A histidine, the only one in the site, sits on a strand of the target, 5-hydroxyisourate hydrolase. It shares this surface with leucines, a valine and a proline, while the loops contribute threonine, serine, lysine, arginine and tyrosine. The binder is a nanobody. All structures and binding effects described here are computed predictions, not experimental measurements.

Target sequence: MPVAGGRITTHVLDTSKGVPAAGVRIELFILHRDGEKENKMKVAESLTNADGRLDAPLLEGGKLEQAVYELQFNVEGYYAQRPFEELGQVLWTVVPIRFAVSDDASHYHIPLLIAPGGYSTYRGS

Starting nanobody: QVQLVESGGGLVQAGGSLRLSCAASGSITNILFVGWYRQAPGKQRELVAAIILGRGPMYADSVKGRFTLSRDNAKNTVYLQMNSLKPEDTAVYYCNVFKDDLYWGQGTQVTVSS

Backbone model:
Amino acid sequence: MPVAGGRITTHVLDTSKGVPAAGVRIELFILHRDGEKENKMKVAESLTNADGRLDAPLLEGGKLEQAVYELQFNVEGYYAQRPFEELGQVLWTVVPIRFAVSDDASHYHIPLLIAPGGYSTYRGS
Amino acid sequence: QVQLVESGGGLVQAGGSLRLSCAASGSITNILFVGWYRQAPGKQRELVAAIILGRGPMYADSVKGRFTLSRDNAKNTVYLQMNSLKPEDTAVYYCNVFKDDLYWGQGTQVTVSS
């Protein structure tokens, strides 16, 4: 069997509570330049499950291209799901993570750690 | 699979010190997140201190300057040094590791008497 092409996956953790961040809406865009203009085209969207993961990679099956991509995490929507008593000021609304795919056969796992006061990302395994 | 065992809790007078240990069954190098959380009776669990890969230690405002998080990669152990303890630090303290998944210890009780 041929090996499936590269893929993009993520995992979202709420570090303020130490739990997976379930119900985070995620959009994935591919970027390209048209002359001096930068255009973004949405190529996938998903919602994190109870484990803070996606049920399927955002891209797979040969659809990954050598290109610049941007993940957009709707963390404001996640924080709005908190109980009424915990509702507070939200600083982060959409977290954009832009990254380059130089090997379209590779797995790009881009987790996001979120808290009301900050966020962090890295390339995972 | 990572297993975590916390130790070092106990009863201490206000102003005293304790050192909590979190021993891991596997390597803790290249772990994305290592944190200490605490939960007092009737309260929500809160982050106390953490190390995130590529960043230095971070602390909750309520413990900054009193608590120090460190790790010993050779022993696969994370430490929380707790100085100048206050009665409001009384809680069950939990070690948490995020590697390929979330792993929790069973917790260790810290009681600070006045």

Numbering is sequential along each chain, with no antibody scheme applied, and all mutations are in the binder. At the start, CDR3 residues Phe98 and Leu102 meet over target Leu13, and Asp100 makes a backbone hydrogen bond to target Arg53. In CDR1, Leu32 and Phe33 reach target Tyr122 and Thr15 respectively, and both touch target Leu113. Framework residues Tyr37, Arg45 and Trp104 engage the target segment from Thr15 to Gly18. Each variant is built on and compared with the baseline, the best design so far.

The first variant is R55K/L102F. Arg55 in CDR2 only grazes target Tyr119, while Leu102 rests on target Leu13, Val19 and Pro20. Predicted affinity improves, and the pair becomes the baseline. Phe102 covers target Leu13, Gly18 and Val19, and Lys55 has no lasting contact. Binder Leu53 picks up target Tyr122, although binder residues 32, 33 and 98 leave target Leu113. A flat ring may fit well over glycine, where no side chain is in the way, but this variant does not separate the two mutations.

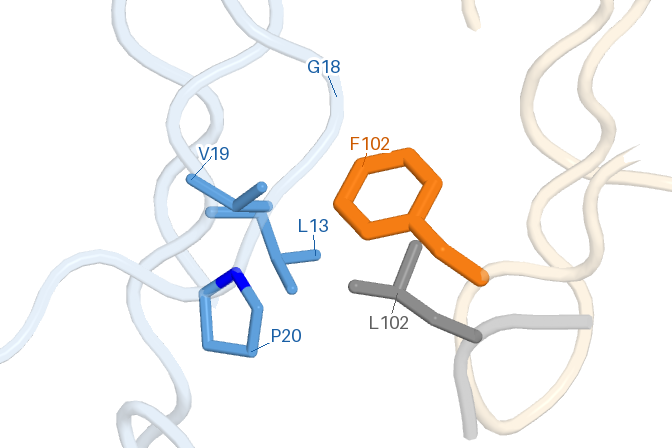
L102F beside target Leu13, Gly18, Val19 and Pro20, with the old side chain in gray, the new one in orange and target residues in blue. Each close-up shows one of several predicted models, with close polar atoms joined by dashes; some don't hold up in repeat predictions, and the text doesn't count them.

F33L/F98Y/F102N replaces three phenylalanines: Phe33 on target Thr15, Phe98 on target His11 and Leu13, and Phe102 on target Leu13, Gly18 and Val19. Modelled binding is greatly diminished. The binder has no reliable placement, so no new contacts can be described. Losing so much nonpolar packing is a plausible cause, though no single mutation can be blamed.

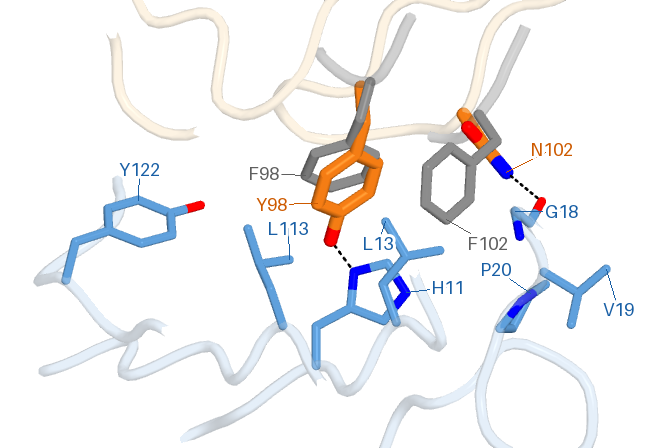
F98Y and F102N with target residues including His11, Leu13, Gly18 and Val19.

F98H changes only the CDR3 ring that lies against target His11 and Leu13. The computed verdict is strongly destabilizing for binding, and the complex has no dependable geometry. Histidine keeps a flat ring but is smaller and more polar, which suggests that covering target Leu13 takes nonpolar surface as well as shape.

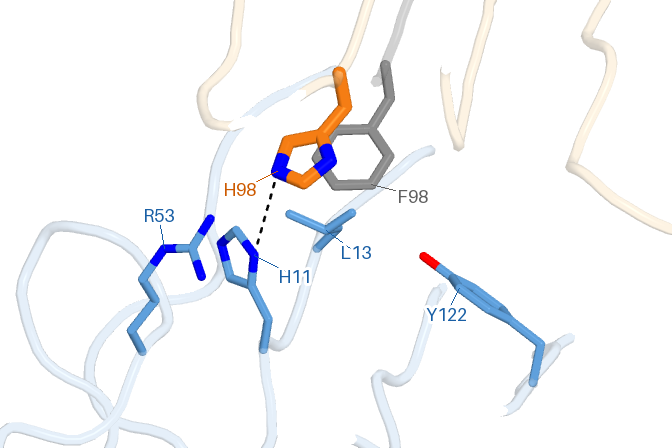
F98H with target His11, Leu13, Arg53 and Tyr122.

F98Y/F102Y adds a hydroxyl to each of the CDR3 phenylalanines that share target Leu13. The pair is predicted to hurt binding. Both rings keep their packing partners, Tyr98 gains a hydrogen bond to target His11, and binder Leu32 regains target Leu113, so the contacts alone do not explain the decline. Taking one or both hydroxyls out of water may cost more than the new bond returns.

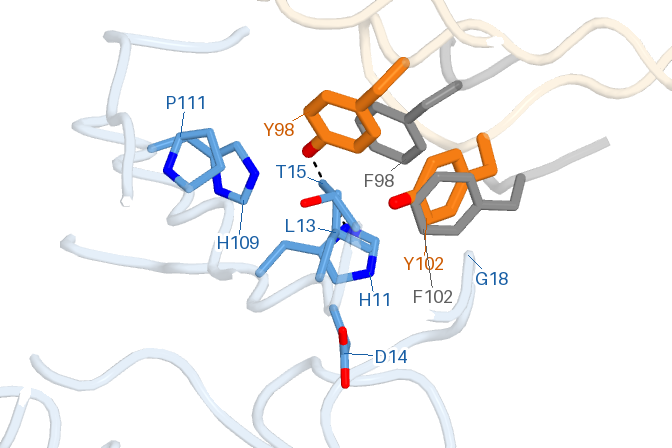
F102Y and F98Y with target residues including His11, Leu13, Thr15 and Gly18.

F33L/F98M removes the ring of Phe33 from target Thr15 and that of Phe98 from target His11 and Leu13. Expected affinity is about the same, and the baseline stays as it is. Leu33 still touches target Thr15, Met98 trades target His11 for Leu113 while holding Leu13, and framework Gln44 gains a hydrogen bond to target Lys17. In this combination at least, sizeable nonpolar side chains seem able to stand in for aromatic ones.

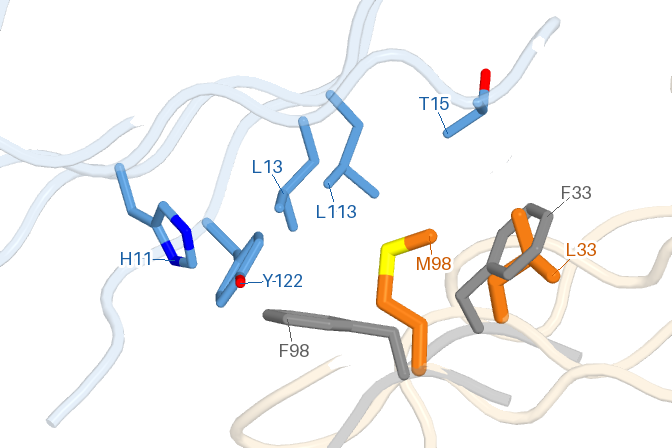
F98M and F33L with target His11, Leu13, Thr15, Leu113 and Tyr122.

F102V puts a short, branched side chain in place of the ring spanning target Leu13, Gly18 and Val19. Predicted binding is diminished. Val102 reaches only target Leu13. Binder Phe98 gains target Pro111 and Leu113, but binder Leu53 loses target Tyr122. Valine is probably too short to cover this stretch of strand, so being hydrophobic is not enough.

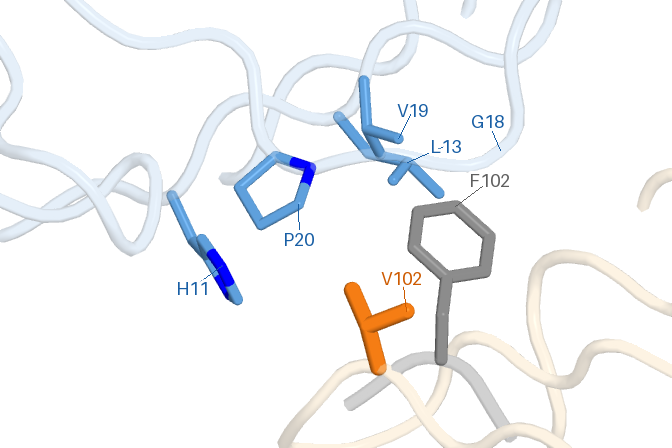
F102V with target His11, Leu13, Gly18, Val19 and Pro20.

L53S alters the CDR2 leucine that sits against target Leu113 and Tyr122. The mutation is computed to be severely destabilizing for binding, leaving no trustworthy arrangement of the two proteins. Serine is small and polar, and presumably cannot supply the hydrocarbon surface that these target side chains favor.

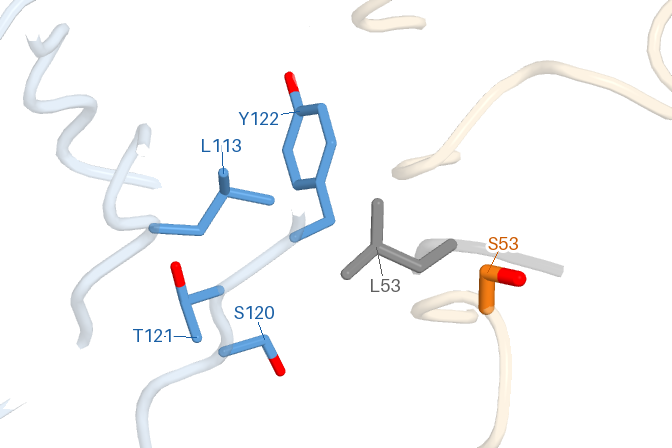
L53S with target Leu113, Ser120, Thr121 and Tyr122.

L32P alters the CDR1 leucine that leans on target Tyr122. It helps modelled binding and is carried forward. Pro32 touches the same tyrosine, so no new partner accounts for the gain. Proline restricts the backbone and often stacks well on aromatic rings, and either property could contribute.

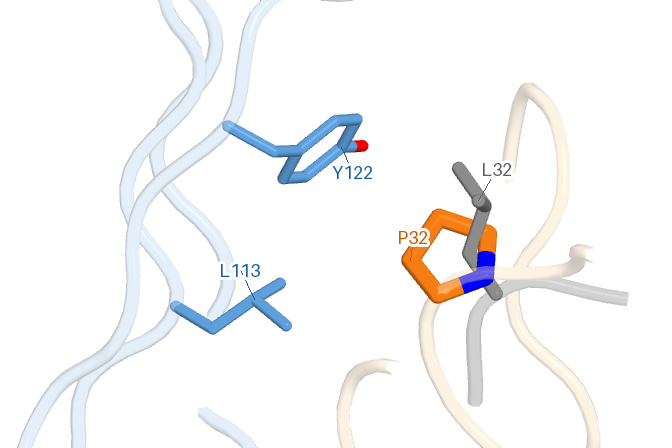
L32P with target Leu113 and Tyr122.

I52T changes a CDR2 isoleucine that only brushes target Leu113 and Ser120. Predicted affinity falls far below the baseline. Thr52 just reaches target Ser120, and its binder neighbor Leu53 loses the packing it has on that serine in the baseline. These small shifts do not explain so large a loss, although in this version of CDR2 the isoleucine may help position its neighbor.

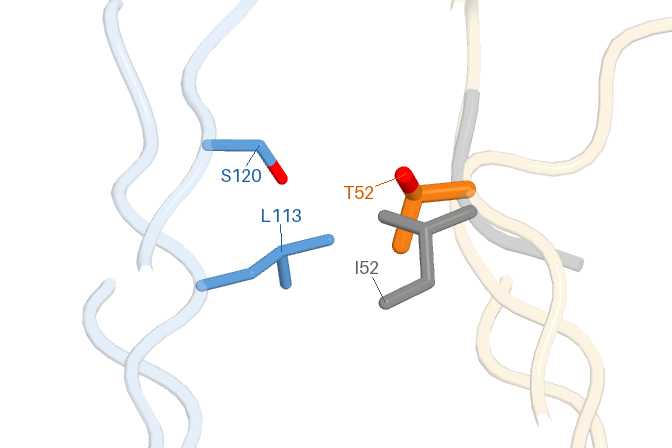
I52T with target Leu113 and Ser120.

V34M lengthens a CDR1 residue that has no persistent contact with the target. Computed binding is sharply diminished. Met34 makes no steady contact either, yet binder Leu53 comes away from target Ser120 and Tyr122. Position 34 usually points into a nanobody's core, so a longer side chain may disturb the binding loops from beneath.

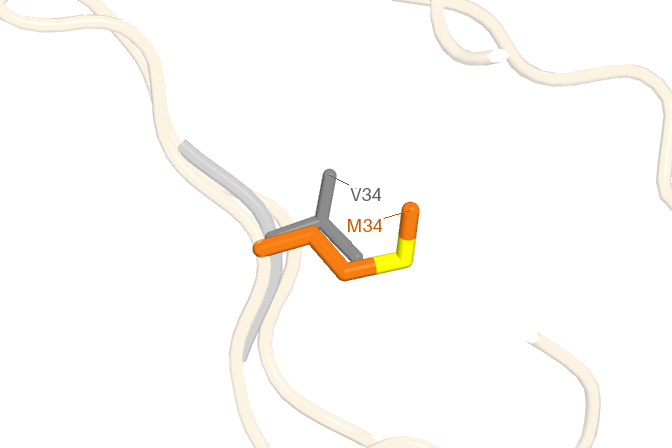
V34M, with no target residue near enough to be drawn.

The next variant is V34L/L53I/K55L/K99L. Binder Leu53 lies on target Ser120 and Tyr122, Lys99 in CDR3 skims that tyrosine, and binder Val34 and Lys55 have no regular partner. The predicted verdict is destabilizing for binding. Ile53 keeps only target Tyr122, Leu55 grazes target Ser120, and Leu34 and Leu99 make no lasting contact. Extra bulk at 34 would fit the V34M result, but four simultaneous mutations leave the cause open.

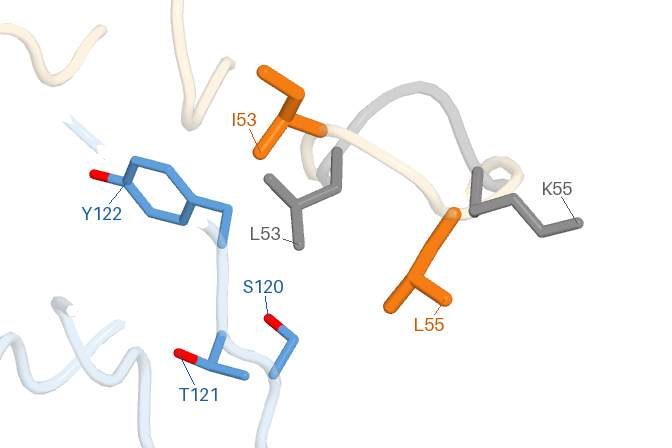
L53I and K55L with target Ser120, Thr121 and Tyr122.

F33R/I52Y/L53I/F98V spans all three CDRs. In the baseline, Phe33 touches target Thr15, Ile52 brushes target Leu113 and Ser120, Leu53 meets target Ser120 and Tyr122, and Phe98 covers target His11, Leu13 and Leu113. The set is expected to hurt binding badly. New hydrogen bonds appear, including one from Tyr52 to target Thr15, and Arg33 lies along target Thr15 and Leu113. However, Val98 retains only target Leu113, and Ile53 loses steady contact. The added polar bonds apparently cannot offset lost packing and a charge placed beside a leucine.

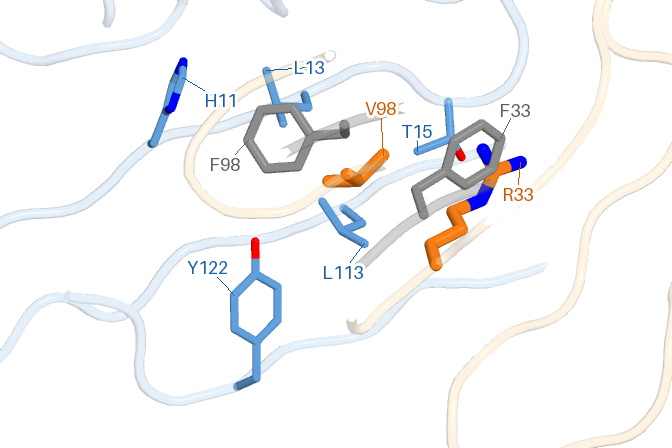
F98V and F33R with target His11, Leu13, Thr15, Leu113 and Tyr122.

F33H exchanges the CDR1 ring on target Thr15 for an imidazole. Modelled affinity drops steeply. His33 still touches that threonine, and packing is even added elsewhere, such as binder Phe102 on target Pro20, so the contacts do not account for the result. Since leucine is tolerated here alongside F98M, the likelier problem is partly burying a polar group.

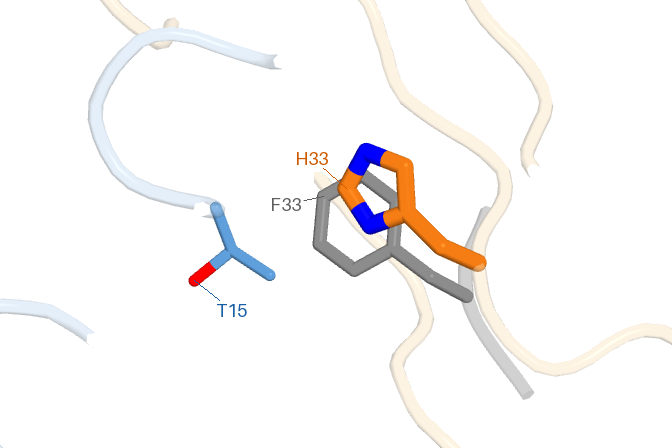
F33H with target Thr15.

L53I/P57T/M58Q stays within CDR2, where Leu53 contacts target Ser120 and Tyr122 while Pro57 and Met58 have no steady partner on the target. Predicted binding is enhanced, and all three mutations join the baseline. Ile53 stays on target Tyr122 and forms a backbone hydrogen bond to target Ser120, against which binder Lys55 now settles. Thr57 and Gln58 make no stable contact. The loop may be seated differently, and because L53I also occurs in two poorer variants, it cannot be credited alone.

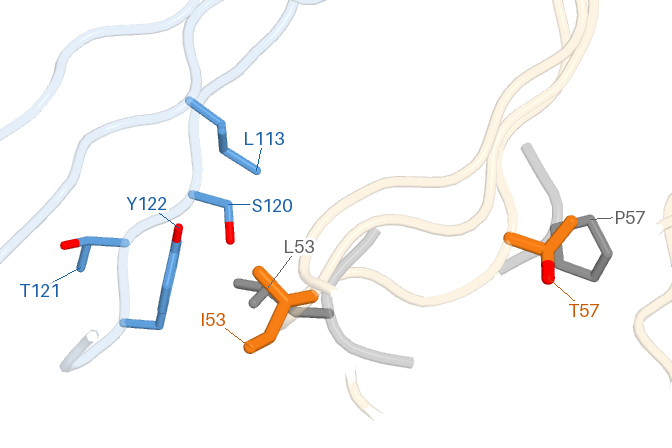
L53I and P57T with target Leu113, Ser120, Thr121 and Tyr122.

G54L/F98I/D100E/F102H changes a CDR2 glycine that skims target Ser120, both CDR3 rings over target Leu13, and the aspartate whose backbone bonds to target Arg53. The computed effect on binding is heavily destabilizing, with no credible docked structure. A polar ring at 102 and a branched side chain at 98 may cover the leucine poorly, and CDR2 may need its glycine, but these explanations cannot be told apart.

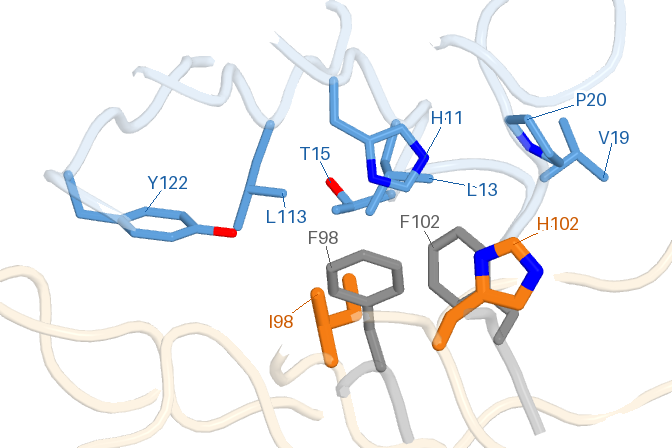
F102H and F98I with target residues including His11, Leu13, Val19 and Leu113.

In N30G/I52T/K55L/D101E, binder Asn30 and Asp101 start without steady target contacts, Ile52 lightly touches target Leu113 and Ser120, and Lys55 rests on that serine. The combination is predicted to help binding and becomes the baseline. Glu101 forms a salt bridge with target Arg53, plausibly because glutamate reaches one carbon farther than aspartate. Thr52 and Leu55 keep their predecessors' contacts, and Gly30 has none that persists. Binder Phe102 adds target Thr15, and Trp104 gains a hydrogen bond to the backbone of target Gly18. The salt bridge is an attractive explanation, though it is not isolated. I52T, very damaging alone in an earlier baseline, is accommodated here, so its effect may depend on its neighbors or simply be outweighed.

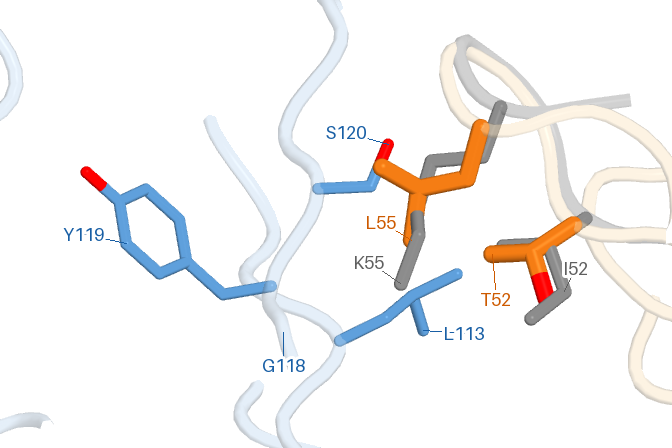
K55L and I52T with target Leu113, Gly118, Tyr119 and Ser120.

P32A/T52I/L55R/E101D changes Pro32 on target Tyr122, Thr52 and Leu55 by target Ser120, and the glutamate paired with target Arg53. Expected affinity is lower than the baseline's. Ala32 and Ile52 keep the same partners, and Arg55 touches target Gly118 and Ser120. Asp101 makes no salt bridge, and the recently gained contacts of binder Phe102 and Trp104 disappear too. This supports a role for glutamate's reach, although losing the proline or either CDR2 residue could also matter.

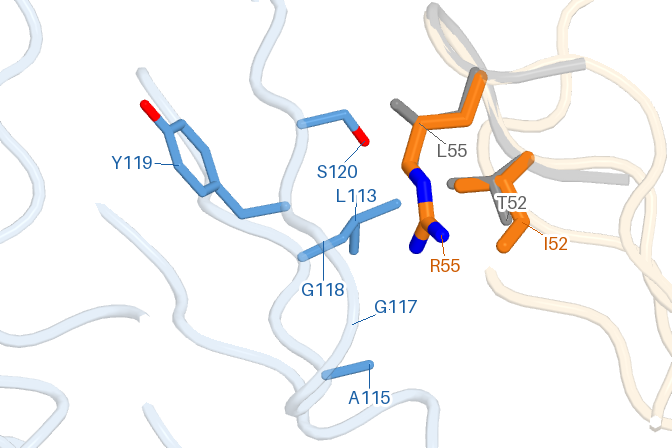
L55R and T52I with target residues including Leu113, Gly118, Tyr119 and Ser120.

The best design overall is therefore the baseline set by N30G/I52T/K55L/D101E. Relative to the start it carries N30G/L32P/I52T/L53I/R55L/P57T/M58Q/D101E/L102F. It is predicted to bind far better than the starting nanobody, and its interface is modelled with confidence.

Final sequence: QVQLVESGGGLVQAGGSLRLSCAASGSITGIPFVGWYRQAPGKQRELVAAITIGLGTQYADSVKGRFTLSRDNAKNTVYLQMNSLKPEDTAVYYCNVFKDEFYWGQGTQVTVSS

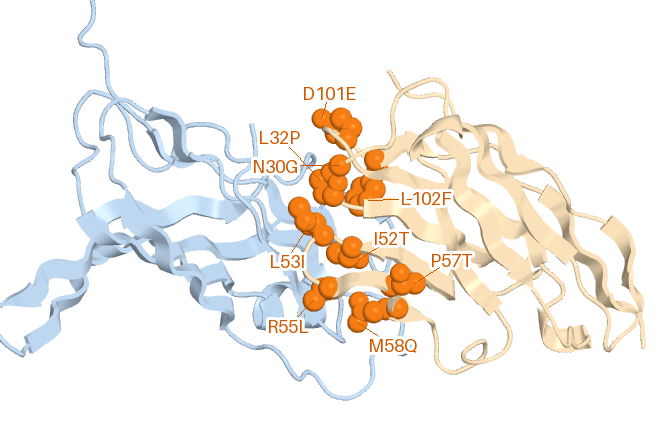
The whole final complex, with the target in pale blue, the binder in pale orange and side chains that differ from the start as orange spheres.

The predictions favor a binder that covers target Leu13 and its neighbors with large nonpolar CDR3 side chains. Phenylalanine serves at both 98 and 102, and methionine at 98 is tolerated together with leucine at 33. In CDR1 they favor proline at 32 against target Tyr122 and a nonpolar residue at 33 against target Thr15. In CDR2 they favor leucine or isoleucine at binder position 53, on that same tyrosine. Around this packing, the best model has framework Tyr37 and Trp104 bonded to the target backbone, Ile53 and Leu55 engaging target Ser120, and the Asp100 backbone and Glu101 side chain holding target Arg53. The evidence for that glutamate comes only from combined mutations.

The predictions disfavor histidine at binder positions 33 and 98, serine at 53, valine at 102, paired tyrosines at 98 and 102, and added bulk at 34. Position 52 calls for care despite its light contact. On this surface, a new hydrogen bond is not expected to make up for lost nonpolar cover.